# Side-chain requirements of a nanobody interface with FliT

## The starting design

The starting design is a nanobody of 118 residues, modelled against the largely helical flagellar protein FliT from Psychrosphaera. All structures and outcomes described here are computed, and none comes from a laboratory measurement. Numbering runs sequentially along each chain and follows no antibody scheme.

Target sequence: MITLDTLKQDFKSALESAEAERIQQVLESFDKTCRLLIEQEDDVNNKKIIIEACLQLQKNWELQIIQLKAKVKGELADIRNNGKKIKKYLTSY

Starting nanobody: QVQLQESGGGLVQPGGSLRLSCIASGRHNSNSLSGWFRQVPGKERTFVSGIDDDLEFEYYVNSVKGRFTISRDRAKNTVYLQMNSLKPEDTAVYYCAALDLSLTALYWGQGTQVTVSS

Structure prediction before any mutation:
Amino acid sequence: MITLDTLKQDFKSALESAEAERIQQVLESFDKTCRLLIEQEDDVNNKKIIIEACLQLQKNWELQIIQLKAKVKGELADIRNNGKKIKKYLTSY
Amino acid sequence: QVQLQESGGGLVQPGGSLRLSCIASGRHNSNSLSGWFRQVPGKERTFVSGIDDDLEFEYYVNSVKGRFTISRDRAKNTVYLQMNSLKPEDTAVYYCAALDLSLTALYWGQGTQVTVSS
């Protein structure tokens, strides 16, 4: 059964894999689950809790994705710099 | 069965401080999001602040950022809302709320009155 708790766990797993497709699939399931929970809730105040929970989770996940992108970009820059150093050495006299 | 009990409300002058507490009983190990809402008579209940059980993320509505701080004491099953630099527009009944992420179960406290007046 898909719940906000299982989606939270699935997001952690997807983020650890660093696979963009898996992360996107979890985000799509999250959106669908939030919409369903909100639409099925009839109490105005209970609906507000569900909305805020979904917003809080979404914001937290967006921050984690931004952090992942920054980490990967830094690692690629390091690989590029190492390649430049080797090429400079090999082309010198 | 989870029950939420608020305390710490009262009357305070503008610029003053109050600390609200929300004690949860009946369930100890829930994956839940906890938070505070407030309600002025004749208006809808509105979000104030929230905290994840993992303590990784605190969330605030813009009107209280920098003035209110949410925190949690896991040993006491208590969520706090420290309210500083209080303004007359902060006057409301404050409700503690929790959402169990596994059961999609929703819990409200009975509310505590906060009045900011000269």

The nanobody meets FliT with its CDR loops and with one face of its framework. Binder F37, A97, L99, L106 and W108 gather around target I49, while binder L33 rests on target A53 and L57. Binder N31, L101 and S102 meet the start of the target chain, around L4 and D5. In CDR2, D52 and D54 reach the target's K8 and K12 region, and F57 and Y59 lie along the helix carrying target Q56, N60 and L63. A framework salt bridge joins binder E44 to target K48.

Each candidate adds one mutation to the best design so far and is compared with that design.

## The loops against the target's helices

The first candidate, L33→A in CDR1, leaves the nanobody a much weaker predicted binder. The leucine lies against target A53 and L57, whereas the alanine variant cannot be placed on the target with confidence. A methyl group is probably too short to cover this nonpolar patch. L33 stays.

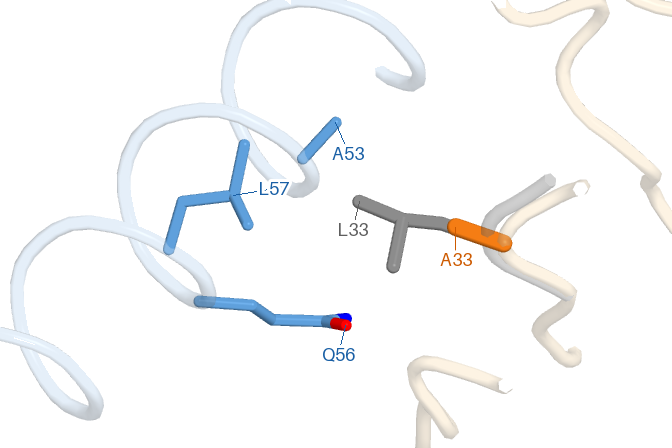
L33→A near target A53, Q56 and L57, with the variant overlaid on the earlier pose; in the close-ups the old side chain is gray, the new one orange and target residues blue. These views use one predicted model apiece and draw its polar contacts as dashes; a bond that most other predictions lack is treated as absent in the text.

For the L101→W variant, in CDR3, predicted affinity falls sharply. Binder L101 sits against target L4 and D5, and its backbone forms a hydrogen bond with the backbone of D5. With tryptophan, no reliable arrangement of the complex emerges. The large indole may not fit where the main chains approach so closely, and the mutation is discarded.

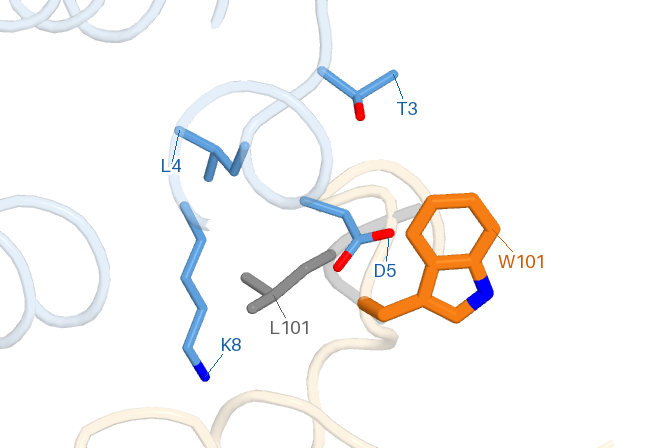
L101→W near target T3, L4, D5 and K8, with the variant overlaid on the earlier pose.

When CDR2 is modified by F57→M, computed affinity drops steeply. The phenylalanine covers target N60 and L63, but methionine only grazes N60, and the nanobody shifts on the target. Binder D54 loses its salt bridge to target K12, binder S102 loses its hydrogen bond to target D5, and binder K65 moves away from the like charge of target K59. A flat, rigid ring seems to steady this edge better than a flexible chain, so F57 remains.

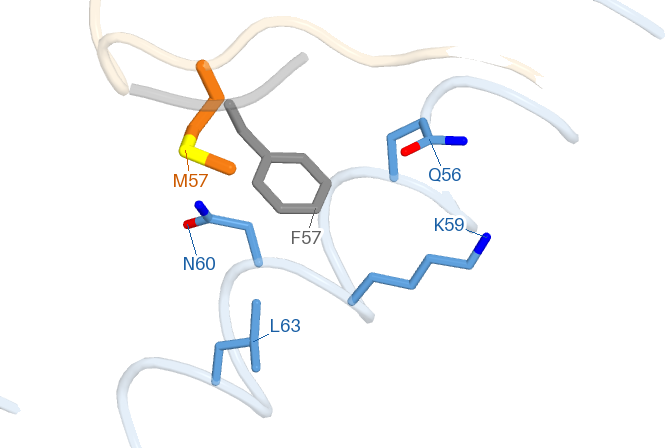
F57→M beside target Q56, K59, N60 and L63.

The predicted effect of L101→H is strongly negative. In place of leucine's fit against target L4 and D5, histidine gives no trustworthy pose. It is smaller than tryptophan, which suggests that bulk is not the whole problem: a polar, planar ring may be a poor partner for target L4. Leucine is retained.

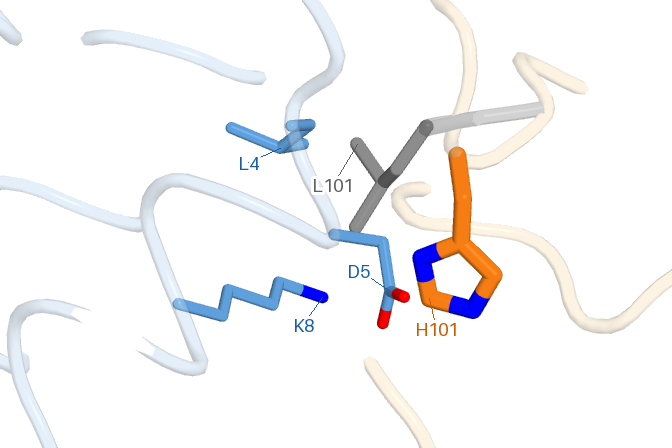
L101→H beside target L4, D5 and K8.

Binding after N31→I, in CDR1, is predicted to be weaker. Asparagine lies against target D5 and hydrogen-bonds to it, while isoleucine makes no lasting contact with the target. The links from binder D54 to target K12 and from binder S102 to target D5 also disappear, as does the closeness of binder K65 to target K59. The likely cause is that a hydrocarbon side chain offers an aspartate no hydrogen-bond donor. N31 is kept.

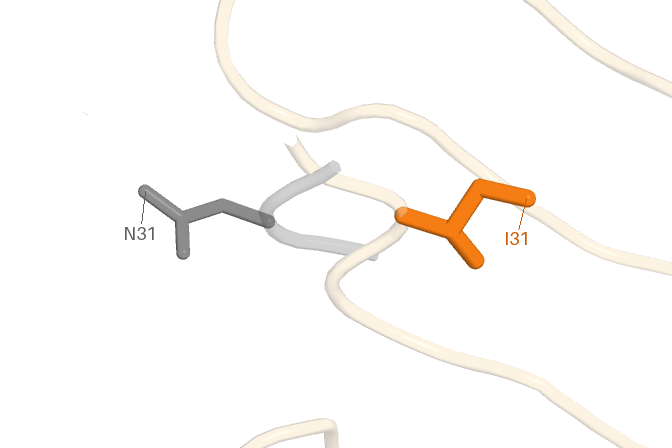
N31→I with the earlier binder overlaid on the new pose, and no target residue near enough to be drawn.

Following L101→P, the modelled complex shows severely impaired binding. The contacts of leucine with target L4 and D5 give way to an uncertain placement. Proline lacks a backbone amide hydrogen and restricts the loop's shape, either of which could disturb the main-chain pairing with D5, and it also lacks leucine's reach. The starting design is still the best so far.

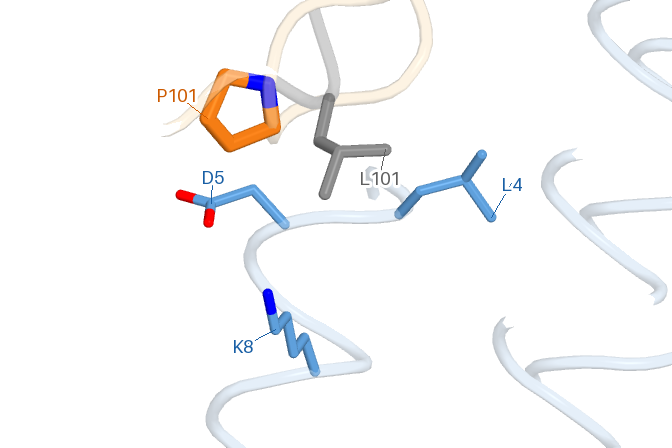
L101→P near target L4, D5 and K8, with the variant overlaid on the earlier pose.

Further along CDR3, L106→D makes the nanobody a far weaker binder in the prediction. Leucine nestles against target N46, I49 and I50, and with aspartate no dependable pose is found. Burying a carboxylate against isoleucines would cost it its surrounding water with little in return, which plausibly accounts for the result. L106 is left in place.

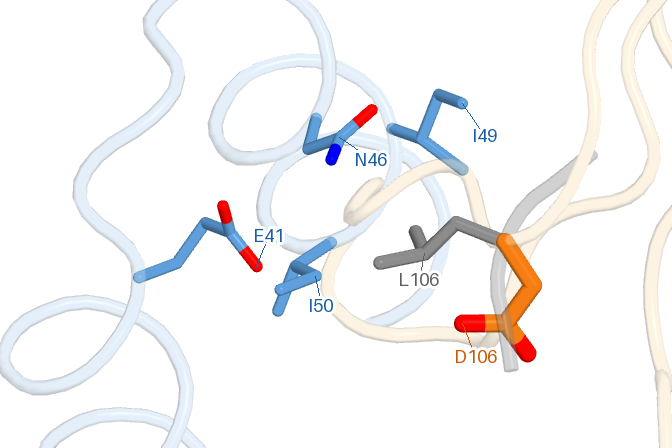
L106→D near target E41, N46, I49 and I50, with the variant overlaid on the earlier pose.

## CDR2 and the target's lysines

For the Y59→E variant, predicted affinity rises. The tyrosine rests on target Q56. Glutamate preserves that contact and also lies along target K59, forming a salt bridge with it. Binder F57 now reaches target Q56, although binder D54 gives up its salt bridge to target K12. Since binder K65 is also close to target K59, the new negative charge may both attract the target's lysine and soften the repulsion between like charges. E59 is carried forward in the new best design so far.

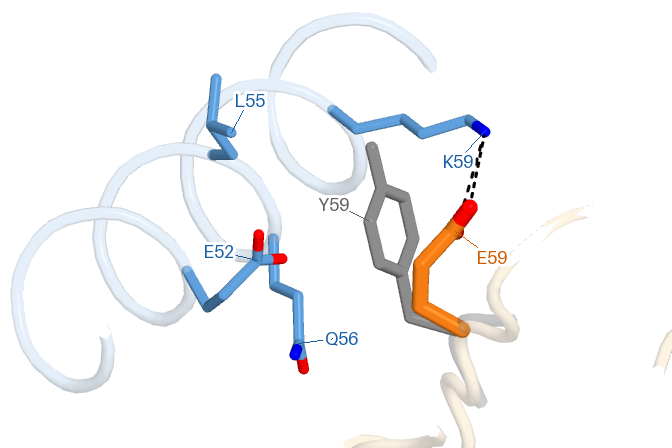
Y59→E beside target E52, L55, Q56 and K59.

With the binder modified by D54→Y, computed affinity falls a long way. In the best design so far, this aspartate forms a salt bridge with target K8, and the tyrosine variant has no well-defined position on the target. Loss of the charge, added bulk, or both could be responsible. D54 stays.

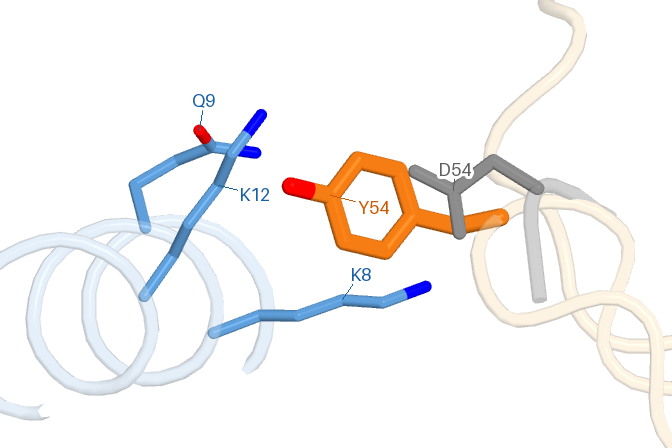
D54→Y near target K8, Q9 and K12, with the variant overlaid on the earlier pose.

The effect of L55→S on predicted binding is positive. In the E59 design, binder L55 presses against target K8 and N60. Serine instead forms a hydrogen bond to N60, and the neighbouring binder D54 settles against K8. A small polar side chain appears to suit these polar surroundings, and may leave the aspartate more room to approach the lysine. S55 joins E59 in the best design so far.

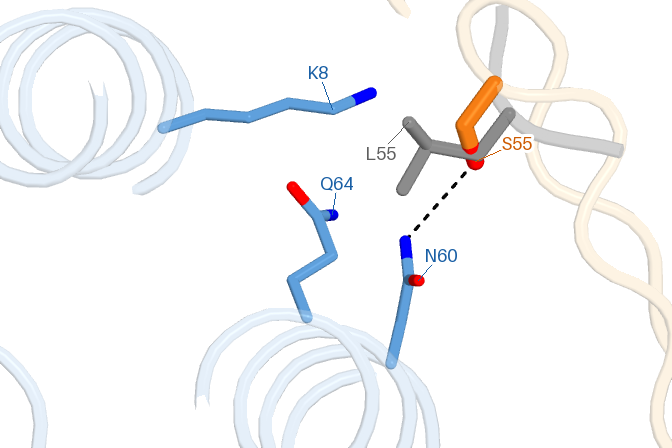
L55→S beside target K8, N60 and Q64.

## CDR3 around target I49

Binding after L99→F is computed to be stronger. In the best design so far, the leucine only brushes target L4, I49 and A53. Phenylalanine packs against all of them and against target I50, while binder T104 loses contact with target L37. The ring probably fills a nonpolar hollow that leucine leaves partly empty. F99 is carried forward with E59 and S55.

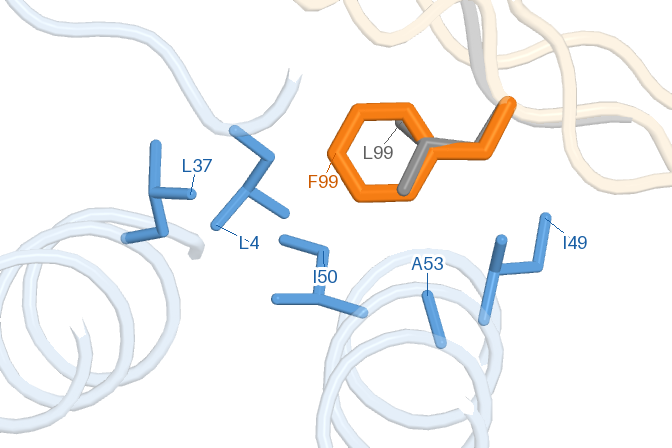
L99→F among target L4, L37, I49, I50 and A53.

Following Y107→F, the complex shows essentially unchanged predicted binding. Tyrosine and phenylalanine alike make only glancing contact with target I49, so the hydroxyl group seems to contribute little to the interface. The mutation is not adopted.

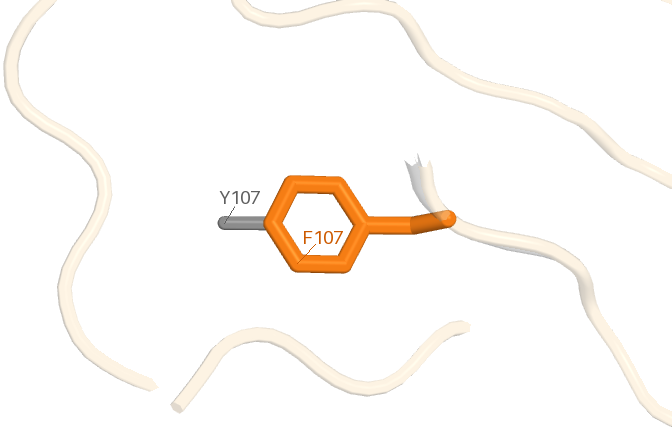
Y107→F, with no target residue near enough to be drawn.

## The surface around target D5, L57 and N60

L33→N leaves the nanobody a weaker predicted binder. Where leucine covers target A53 and L57, asparagine just skims A53 and Q56. Binder S102 regains a hydrogen bond to target D5, but this does not make up the difference. Together with the alanine candidate, the result suggests that position 33 needs both length and nonpolar character. L33 is retained.

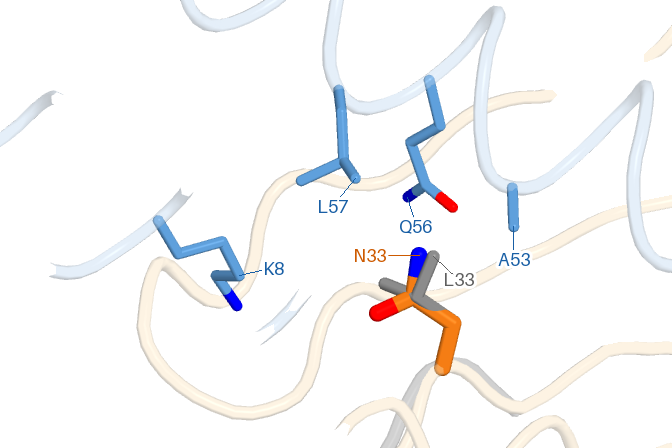
L33→N beside target K8, A53, Q56 and L57.

For the N31→L variant, modelled affinity falls markedly. Leucine replaces asparagine's hydrogen bond and packing at target D5 with no persistent contact. The nanobody shifts, and the backbone hydrogen bond between binder L101 and target D5 is lost too. As with isoleucine, the inference is that a polar group here helps hold the loops against D5. N31 remains.

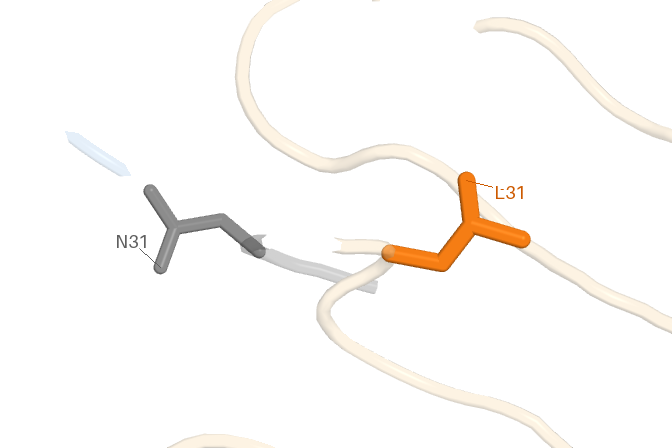
N31→L with the earlier binder overlaid on the new pose, and no target residue near enough to be drawn.

When the binder is modified by L101→G, its predicted affinity drops substantially. Leucine's packing on target L4 and D5 vanishes, and the backbone hydrogen bond moves from D5 to L4. Binder N31 loses its hydrogen bond to target D5, although binder S55 recovers one to target N60. A backbone link alone therefore seems insufficient. Considered with tryptophan, histidine and proline, glycine points to a need for leucine's size and aliphatic shape, and L101 is kept.

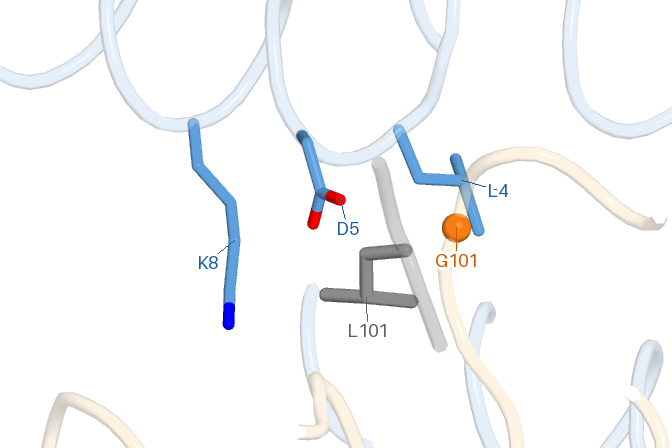
L101→G beside target L4, D5 and K8.

The computed effect of S55→F is strongly negative. In the best design so far, serine is only lightly in touch with target N60, its hydrogen bond being present in some models and absent in others. Phenylalanine holds no stable contact with the target. The loss of so light a contact does not explain so large a decline, but the order of serine, then leucine, then phenylalanine suggests that nonpolar bulk is unwelcome here. S55 stays.

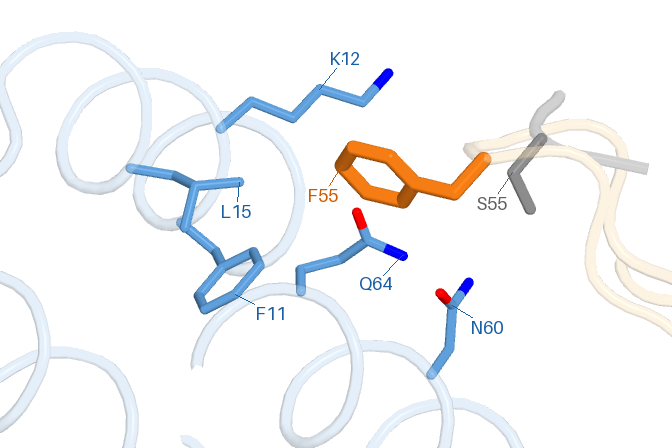
S55→F near target F11, K12, L15, N60 and Q64.

## The interface as a whole

The best design overall combines Y59→E, L55→S and L99→F. It is predicted to bind far better than the starting design, and its interface is modelled with confidence.

Final nanobody: QVQLQESGGGLVQPGGSLRLSCIASGRHNSNSLSGWFRQVPGKERTFVSGIDDDSEFEEYVNSVKGRFTISRDRAKNTVYLQMNSLKPEDTAVYYCAAFDLSLTALYWGQGTQVTVSS

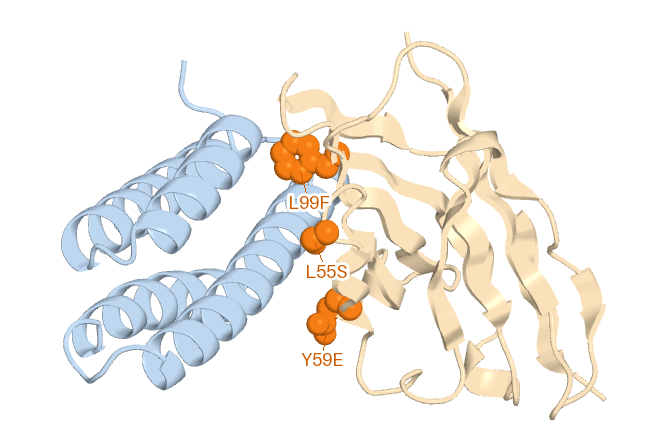
The whole final complex, with the target pale blue, the binder pale orange and the side chains that differ from the start shown as orange spheres.

The predictions favor a well-filled nonpolar centre over target L4, I49, I50, A53 and L57. This means an aromatic ring at binder position 99 and leucines at 33, 101 and 106, with L101 also pairing its backbone with target D5. Binder F37, A97 and W108 complete the packing around target I49, though their importance is untested. At the edge, F57 is preferred to methionine against the helix bearing target N60 and L63.

Around that centre, the predictions favor matched polar and charged groups. Binder N31 supplies a hydrogen bond to target D5. Acidic residues face the target's lysines: in the final model, binder D54 pairs with K8 and K12 and binder E59 with K59, while the untested D52 and E44 pair with K8 and K48 respectively. Position 55 does best with a small polar side chain, and position 107 accepts tyrosine or phenylalanine.

The changes to avoid, according to these predictions, are shortening the central leucines or making them polar or charged, placing a ring or glycine at 101, and putting aliphatic side chains at 31 or aromatic bulk at 54 or 55.